# Reading a nanobody interface with a pentapeptide repeat protein

The target, a pentapeptide repeat-containing protein from Enterobacteriaceae: MARNKKSKNAFSYNNRDVASRNFINKNFNKTHSYHSNFFQSKFTNTSFIGASLKWCNFTGSLFQSSLLRGVLFRGGSLRHVVFKECIINACDLDRCKTEGLMIDKCYIVREGANKSLI

The starting binder, a nanobody of 124 residues: QVQLQESGGGLVQAGGSLRLSCAASGRTSRRFAMGWFRQAPGKEREFVAAVILSVGETYYADSVKGRFTISRDNAKNTVFLQMNSLKPEDTAVYYCAGGRGNIDINRADSYNYWGKGTQVTVSS

This is the structural model for those sequences.
């Protein structure tokens, strides 16, 4: 029996260049990725429950049909990011760059701690 | 067009339980959310609970966590609100609400469809 707790499902990027990647049906739950570059990446049908993605660059990225619950974006860039058909629950956008951030056909949920949301 | 029909309200003593139902008819999409709001006399409508039908994610106001449970019947686009350990301050008209994406789940003004409401009265 293979457990899906290994490095793939707990993708953690620390100070890495991960630009222009296409993540489909991935599980980023409880990952810790810091100071990493996801410039113009796509996340489709992907889960981010409890992920800590502080100081990461998501400029120009697309999150489509994805679940974001308790995600810490703090200090990163969400410039020109599109969230399309996502559930966005209790995510921390404090100190993020958000110019051009677009939310389209999403469910926004505010639970728990102080969270910034556009 | 979606129509919402509540049922199950009534009078109950403090500490008692009630189960509310809300059936949605008409064109619902996979991105449909359904929820419950309540309004006591002289107060604003306040969020109680919601569920996103496509994925089953549930959300609760702090004042009802641990006492109320929202659930759904996937086959019938129906949601239920099981209300246990009722208190006099739970007395209100309970409204079923529904809506599609770009909804702030906790805000009444984000929802597009509303039922007529059902009275819940909790006596001391």

The site is a stretch of the target from Ile103 to Glu111, mostly loop, together with Ile87 in a nearby strand. All three of the nanobody's binding loops, CDR1, CDR2 and CDR3, reach it. Numbering runs sequentially along each chain and follows no antibody scheme.

All structures and outcomes here are computed predictions, not laboratory measurements. Each variant is made from, and compared with, the template, meaning the best design so far. Changes are always to the binder.

## The contacts around target Tyr107

Is it favourable for binding to change arginine 31 to tyrosine and tyrosine 59 to phenylalanine?

Prediction: No, unfavourable. In the template, Arg31 of CDR1 rests against target Tyr107 and hydrogen-bonds to it through the backbone, while Tyr59 of CDR2 lies against target Val109 and Glu111. The variant has no reliable modelled pose. Losing either the arginine's charge or the tyrosine's hydroxyl could matter.

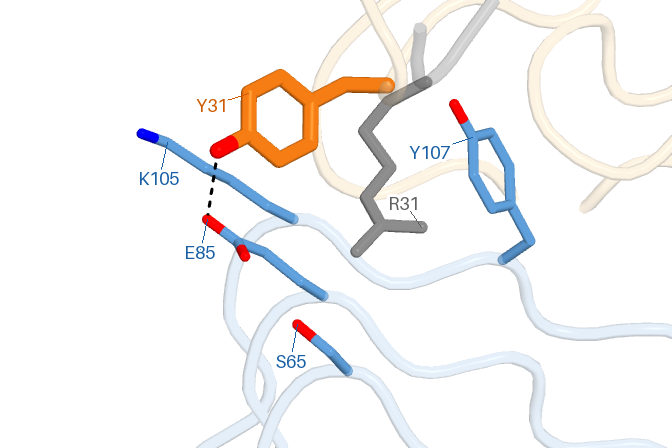
Arginine 31 to tyrosine, with the old side chain gray, the new one orange, and target residues including Glu85, Lys105 and Tyr107 blue. Here and below, any dashes link polar atoms that lie close in one sampled model; the text counts only contacts that most of the models share.

Is changing isoleucine 52 to glutamate and isoleucine 105 to asparagine harmful or helpful?

Prediction: Harmful, apparently. Ile52 of CDR2 contacts target Ile87 and Tyr107. Ile105 of CDR3 covers target Tyr107, Ile108 and Val109, pairing its backbone with that of Ile108. The variant cannot be placed with confidence, but polar side chains plausibly suit this greasy surface poorly, since burying them means giving up water.

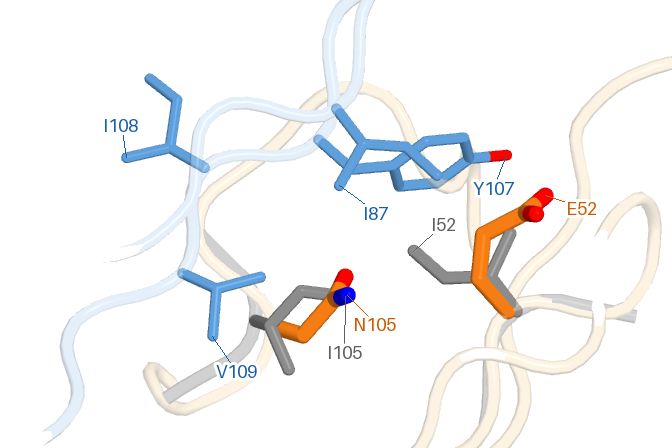
Isoleucine 52 to glutamate and isoleucine 105 to asparagine, overlaid on the template's pose near target Ile87 and Tyr107 to Val109.

What happens to affinity on changing alanine 33 to glycine and asparagine 102 to glutamate?

Prediction: Computed affinity falls. Ala33 of CDR1 touches target Tyr107. Asn102 of CDR3 hydrogen-bonds to the backbone of target Ile103, Lys105 and Cys106 and sits against target Asp104. The new contacts are uncertain. Glycine removes a methyl group, while glutamate cannot donate hydrogen bonds as an amide does and might repel the aspartate, so either could be responsible.

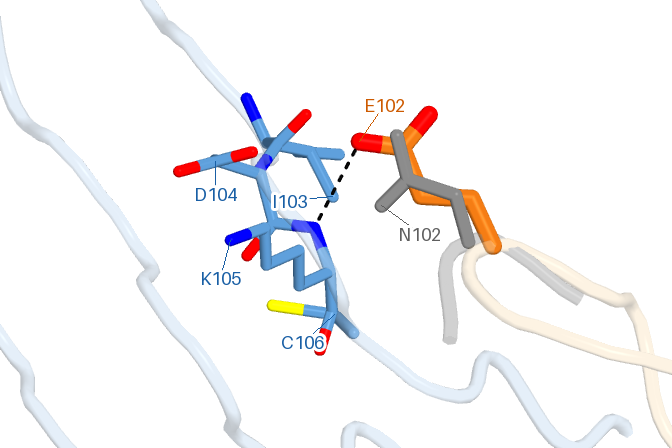
Asparagine 102 to glutamate, with target Ile103, Asp104, Lys105 and Cys106.

## CDR3 along the target backbone

Does changing asparagine 106 to glutamate make a weaker or stronger partner for the target?

Prediction: Apparently neither, so the template stays. Asn106 of CDR3 hydrogen-bonds to the backbone of target Arg110, whereas Glu106 finds no lasting contact. Binder Asn102 also gains packing against target Ile103 and loses its backbone pairing with target Cys106. The bond from Asn106 seems dispensable.

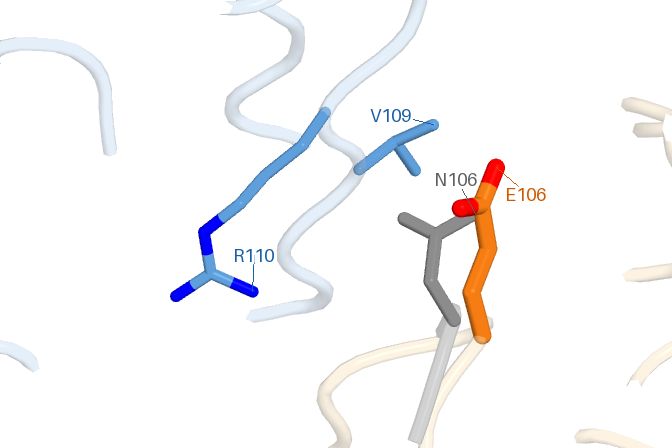
Asparagine 106 to glutamate, beside target Val109 and Arg110.

Is binding preserved in the aspartate 104 to glycine variant?

Prediction: No, it is expected to weaken. Binder Asp104 leans on target Arg110 and forms a salt bridge with it, and no dependable pose emerges with glycine. The cost may come from losing side-chain contact altogether, or from making CDR3 more flexible.

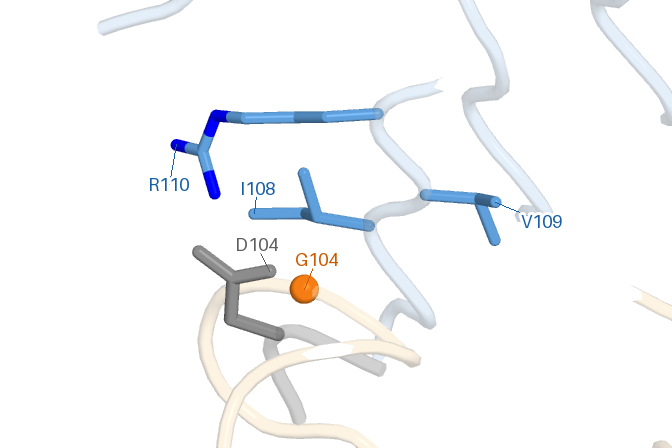
Aspartate 104 to glycine, laid onto the template's pose with target Ile108, Val109 and Arg110.

What happens to binding on changing glycine 101 to phenylalanine and isoleucine 105 to serine?

Prediction: Binding probably deteriorates. Gly101 of CDR3 only grazes target Lys105, Cys106 and Tyr107, while binder Ile105 lies across target Tyr107 to Val109. How the variant sits is unclear. Serine likely gives up hydrophobic contact, and a ring at position 101 may distort the loop.

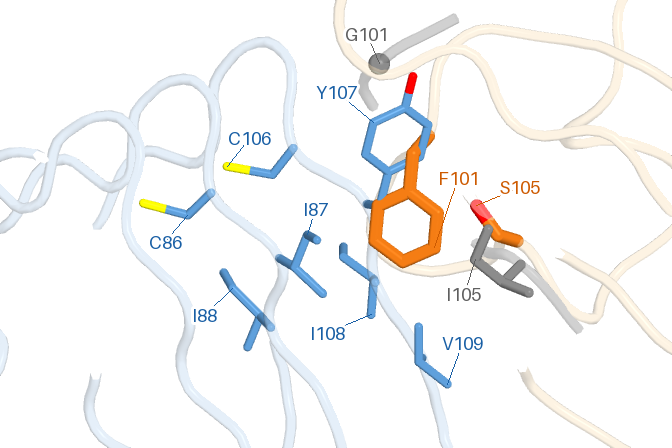
Glycine 101 to phenylalanine and isoleucine 105 to serine, superimposed on the template's pose near target Ile87 and Cys106 to Val109.

Is it favourable to change tyrosine 59 to valine and asparagine 106 to isoleucine?

Prediction: No, unfavourable. Binder Tyr59 reaches target Val109 and Glu111, and binder Asn106 bonds to the backbone of target Arg110. No trustworthy pose shows what replaces these contacts. Since glutamate is tolerated at position 106, suspicion leans toward valine's shorter reach, although isoleucine may carry its own cost.

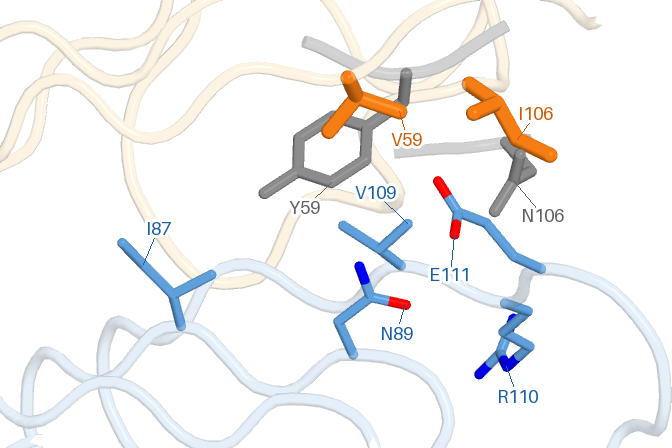
Tyrosine 59 to valine and asparagine 106 to isoleucine, with target residues including Val109, Arg110 and Glu111.

Is changing isoleucine 103 to valine harmful or helpful?

Prediction: Helpful, apparently, and this variant becomes the template. Like the isoleucine, binder Val103 pairs its backbone with target Cys106 and Ile108 and rests on target Tyr107. Binder Asn102 gains contact with target Ile103 and loses its backbone pairing with target Cys106, but the same shift occurs in the neutral Glu106 variant. The contacts therefore do not explain the gain. Perhaps the smaller branched side chain fits more easily.

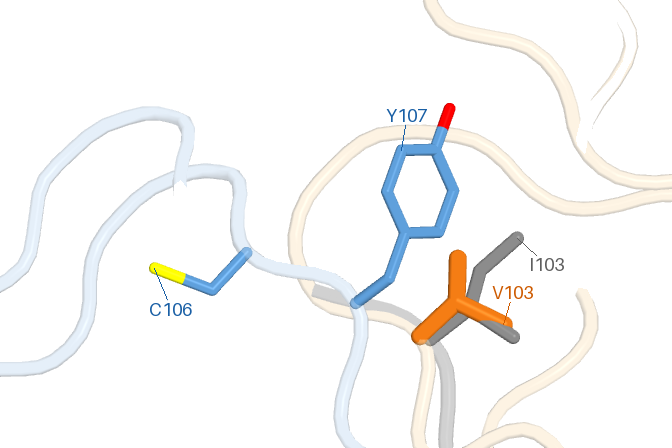
Isoleucine 103 to valine, next to target Cys106 and Tyr107.

What happens to affinity on changing glycine 101 to tyrosine?

Prediction: Modelled affinity falls. Where glycine brushes target Lys105 and Cys106, Tyr101 settles against Lys105. Binder Arg100 gains a backbone hydrogen bond to target Tyr107, and binder Asn102 regains its pairing with target Cys106. However, Asn102 loses its hydrogen bond to target Ile103 and its packing against target Ile103 and Asp104. The ring seems to unsettle its neighbour at a cost that outweighs the new contacts.

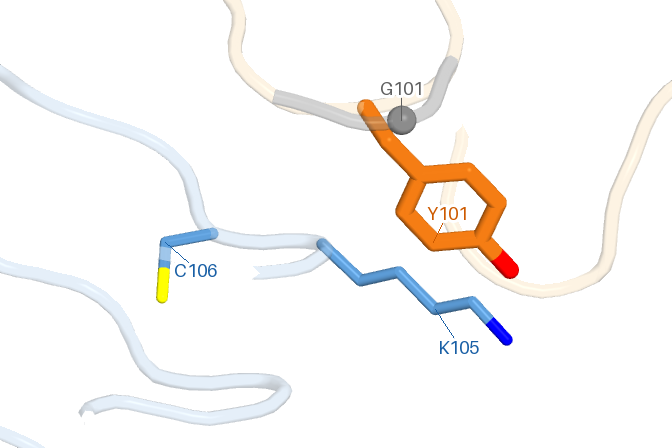
Glycine 101 to tyrosine, with target Lys105 and Cys106.

## CDR2 and the rim of the site

Does changing isoleucine 52 to leucine and asparagine 106 to glutamate make a weaker or stronger partner?

Prediction: Stronger, it appears, and both changes join Val103 in the template. Leu52 keeps the contacts with target Ile87 and Tyr107. Glu106 gives up the asparagine's hydrogen bond and packing with target Arg110 and finds no stable partner. Because Glu106 alone is neutral in the starting design, a better fit of leucine is a reasonable guess, but no variant isolates it.

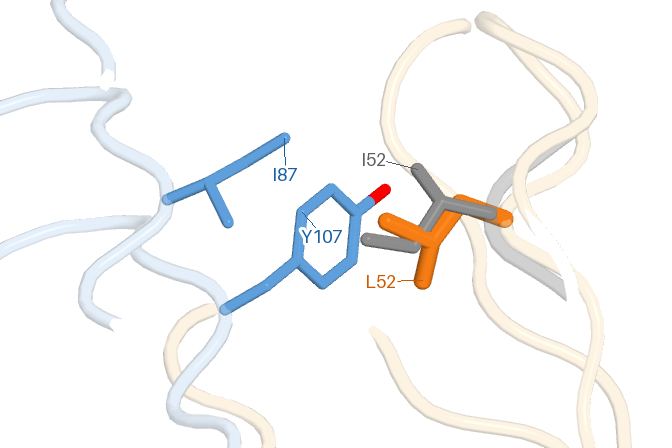
Isoleucine 52 to leucine, with target Ile87 and Tyr107.

Is binding preserved on changing leucine 52 to tyrosine and tyrosine 59 to valine?

Prediction: No, it is expected to drop sharply. Binder Leu52 sits against target Ile87 and Tyr107, and binder Tyr59 against target Val109. The variant's placement is unresolved. Tyrosine may be too bulky at position 52, and Val59 again appears in a losing pair, so both could contribute.

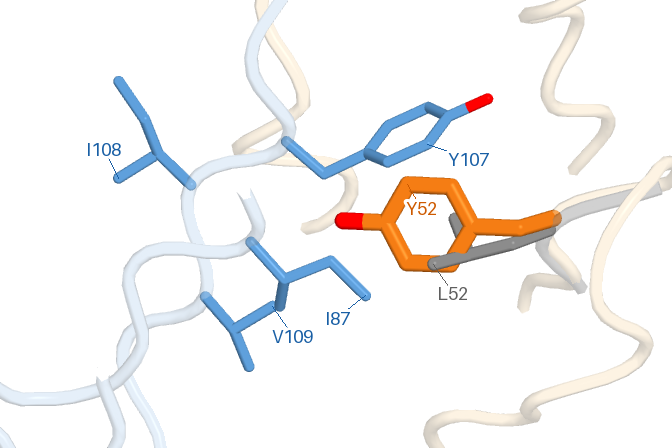
Leucine 52 to tyrosine, overlaid on the template's pose near target Ile87 and Tyr107 to Val109.

What happens to binding when the binder carries a change of arginine 30 to tyrosine?

Prediction: Binding probably deteriorates. Arg30 of CDR1 has no persistent target contact, and Tyr30 only skims target Glu85 and Tyr107. Elsewhere, binder Asp104 loses its packing against target Arg110. These small differences do not clearly account for the result.

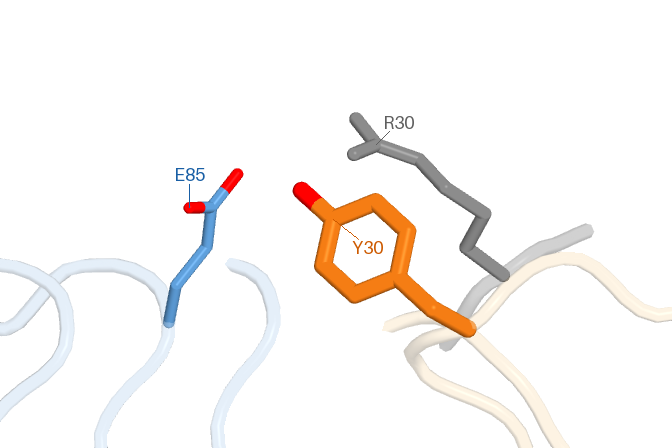
Arginine 30 to tyrosine, near target Glu85.

Is it favourable to change leucine 52 to methionine and glycine 101 to lysine?

Prediction: No, strongly unfavourable. In the template, Leu52 meets target Ile87 and Tyr107, and Gly101 lies lightly against target Lys105 and Cys106. The variant yields no convincing pose. Lysine would bring bulk and a like charge near target Lys105, and flexible methionine may fit less snugly than leucine.

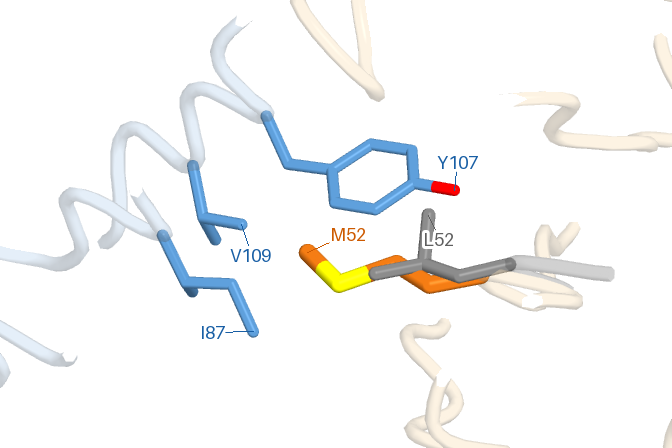
Leucine 52 to methionine, with target Ile87, Tyr107 and Val109.

Is changing serine 54 to phenylalanine and glycine 101 to tyrosine harmful or helpful?

Prediction: Very harmful, apparently. Ser54 of CDR2 makes only glancing contact with target Tyr107, as binder Gly101 does with target Lys105 and Cys106. Neither new ring can be positioned reliably. Tyr101 alone is unfavourable in an earlier template, and the larger loss here suggests that Phe54 may add crowding.

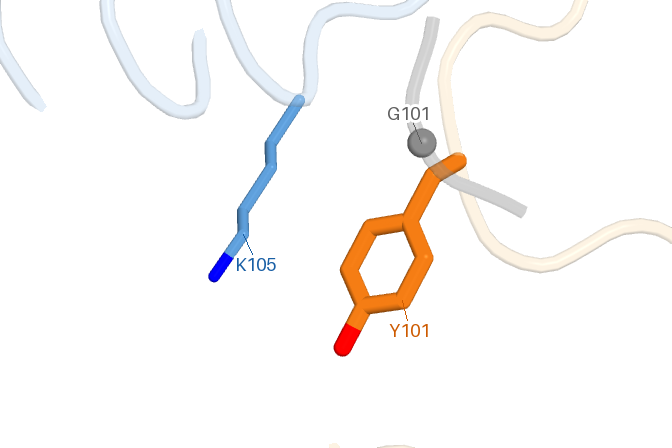
Glycine 101 to tyrosine, beside target Lys105.

## CDR3 beside target Ile108 and Arg110

What happens to affinity on changing aspartate 104 to tyrosine and isoleucine 105 to leucine?

Prediction: Computed affinity rises greatly, and both changes are kept. Binder Asp104 touches target Ile108 and Arg110, forming a salt bridge with the latter. Tyr104 instead spreads over target Ile103, Ile108, Glu111 and Leu117 and hydrogen-bonds to the Leu117 backbone. Leu105 retains the backbone pairing with target Ile108 and the contact with target Val109, and adds packing against target Tyr107.

The charges also find new partners. Target Arg110 now forms salt bridges with binder Glu106 and framework Asp62, although the binder's positive Lys65 lies close by. A bridge from binder Glu57 to target Arg69 disappears. The tyrosine's wider hydrophobic coverage is a plausible source of the gain, but its share cannot be separated from the leucine's.

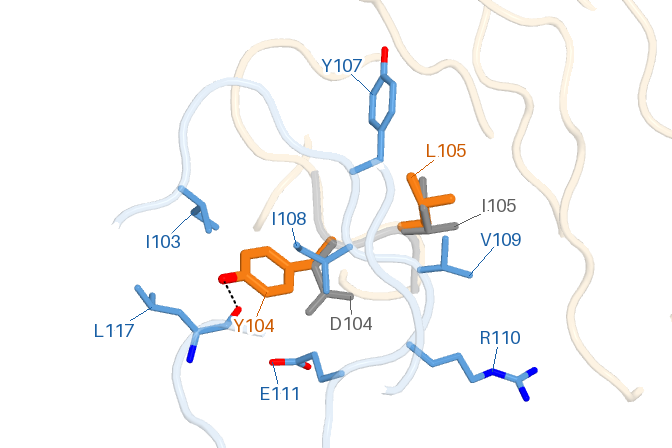
Aspartate 104 to tyrosine and isoleucine 105 to leucine, with target Ile103, Tyr107 to Glu111, and Leu117.

## The whole interface

The best design overall: QVQLQESGGGLVQAGGSLRLSCAASGRTSRRFAMGWFRQAPGKEREFVAAVLLSVGETYYADSVKGRFTISRDNAKNTVFLQMNSLKPEDTAVYYCAGGRGNVYLERADSYNYWGKGTQVTVSS

It carries Leu52, Val103, Tyr104, Leu105 and Glu106. Its interface is modelled with confidence, and it is predicted to bind far better than the starting nanobody.

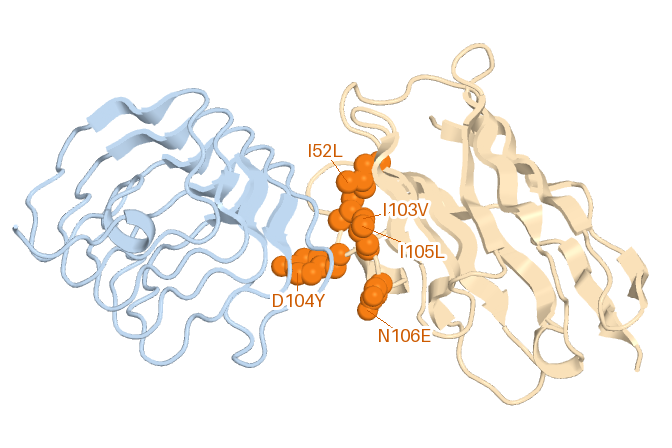
The final complex, with the target pale blue, the binder pale orange, and side chains that differ from the start as orange spheres.

The predictions favour a CDR3 that follows the target's backbone. Binder Asn102 offers an amide to the main chain of target Ile103, Lys105 and Cys106, while binder Val103 and Leu105 combine backbone pairing with aliphatic packing around target Tyr107 and Val109. Alongside Leu105, the favoured residue at binder position 104 is a tyrosine reaching toward target Leu117, with the binder's acidic Asp62 and Glu106 meeting target Arg110 and its Arg107 meeting target Glu111.

Outside CDR3, they favour surrounding target Tyr107 with binder Arg31, Phe32, Ala33 and a branched hydrophobic residue such as Leu52, and keeping binder Tyr59 against target Val109. Single changes argue against tyrosine at binder positions 30 and 101 and glycine at 104. Paired changes, less decisively, argue against polar residues at 52 and 105, methionine or tyrosine at 52, glutamate at 102, replacing Tyr59, and adding bulk at 54 or 101, where small residues only skim the target.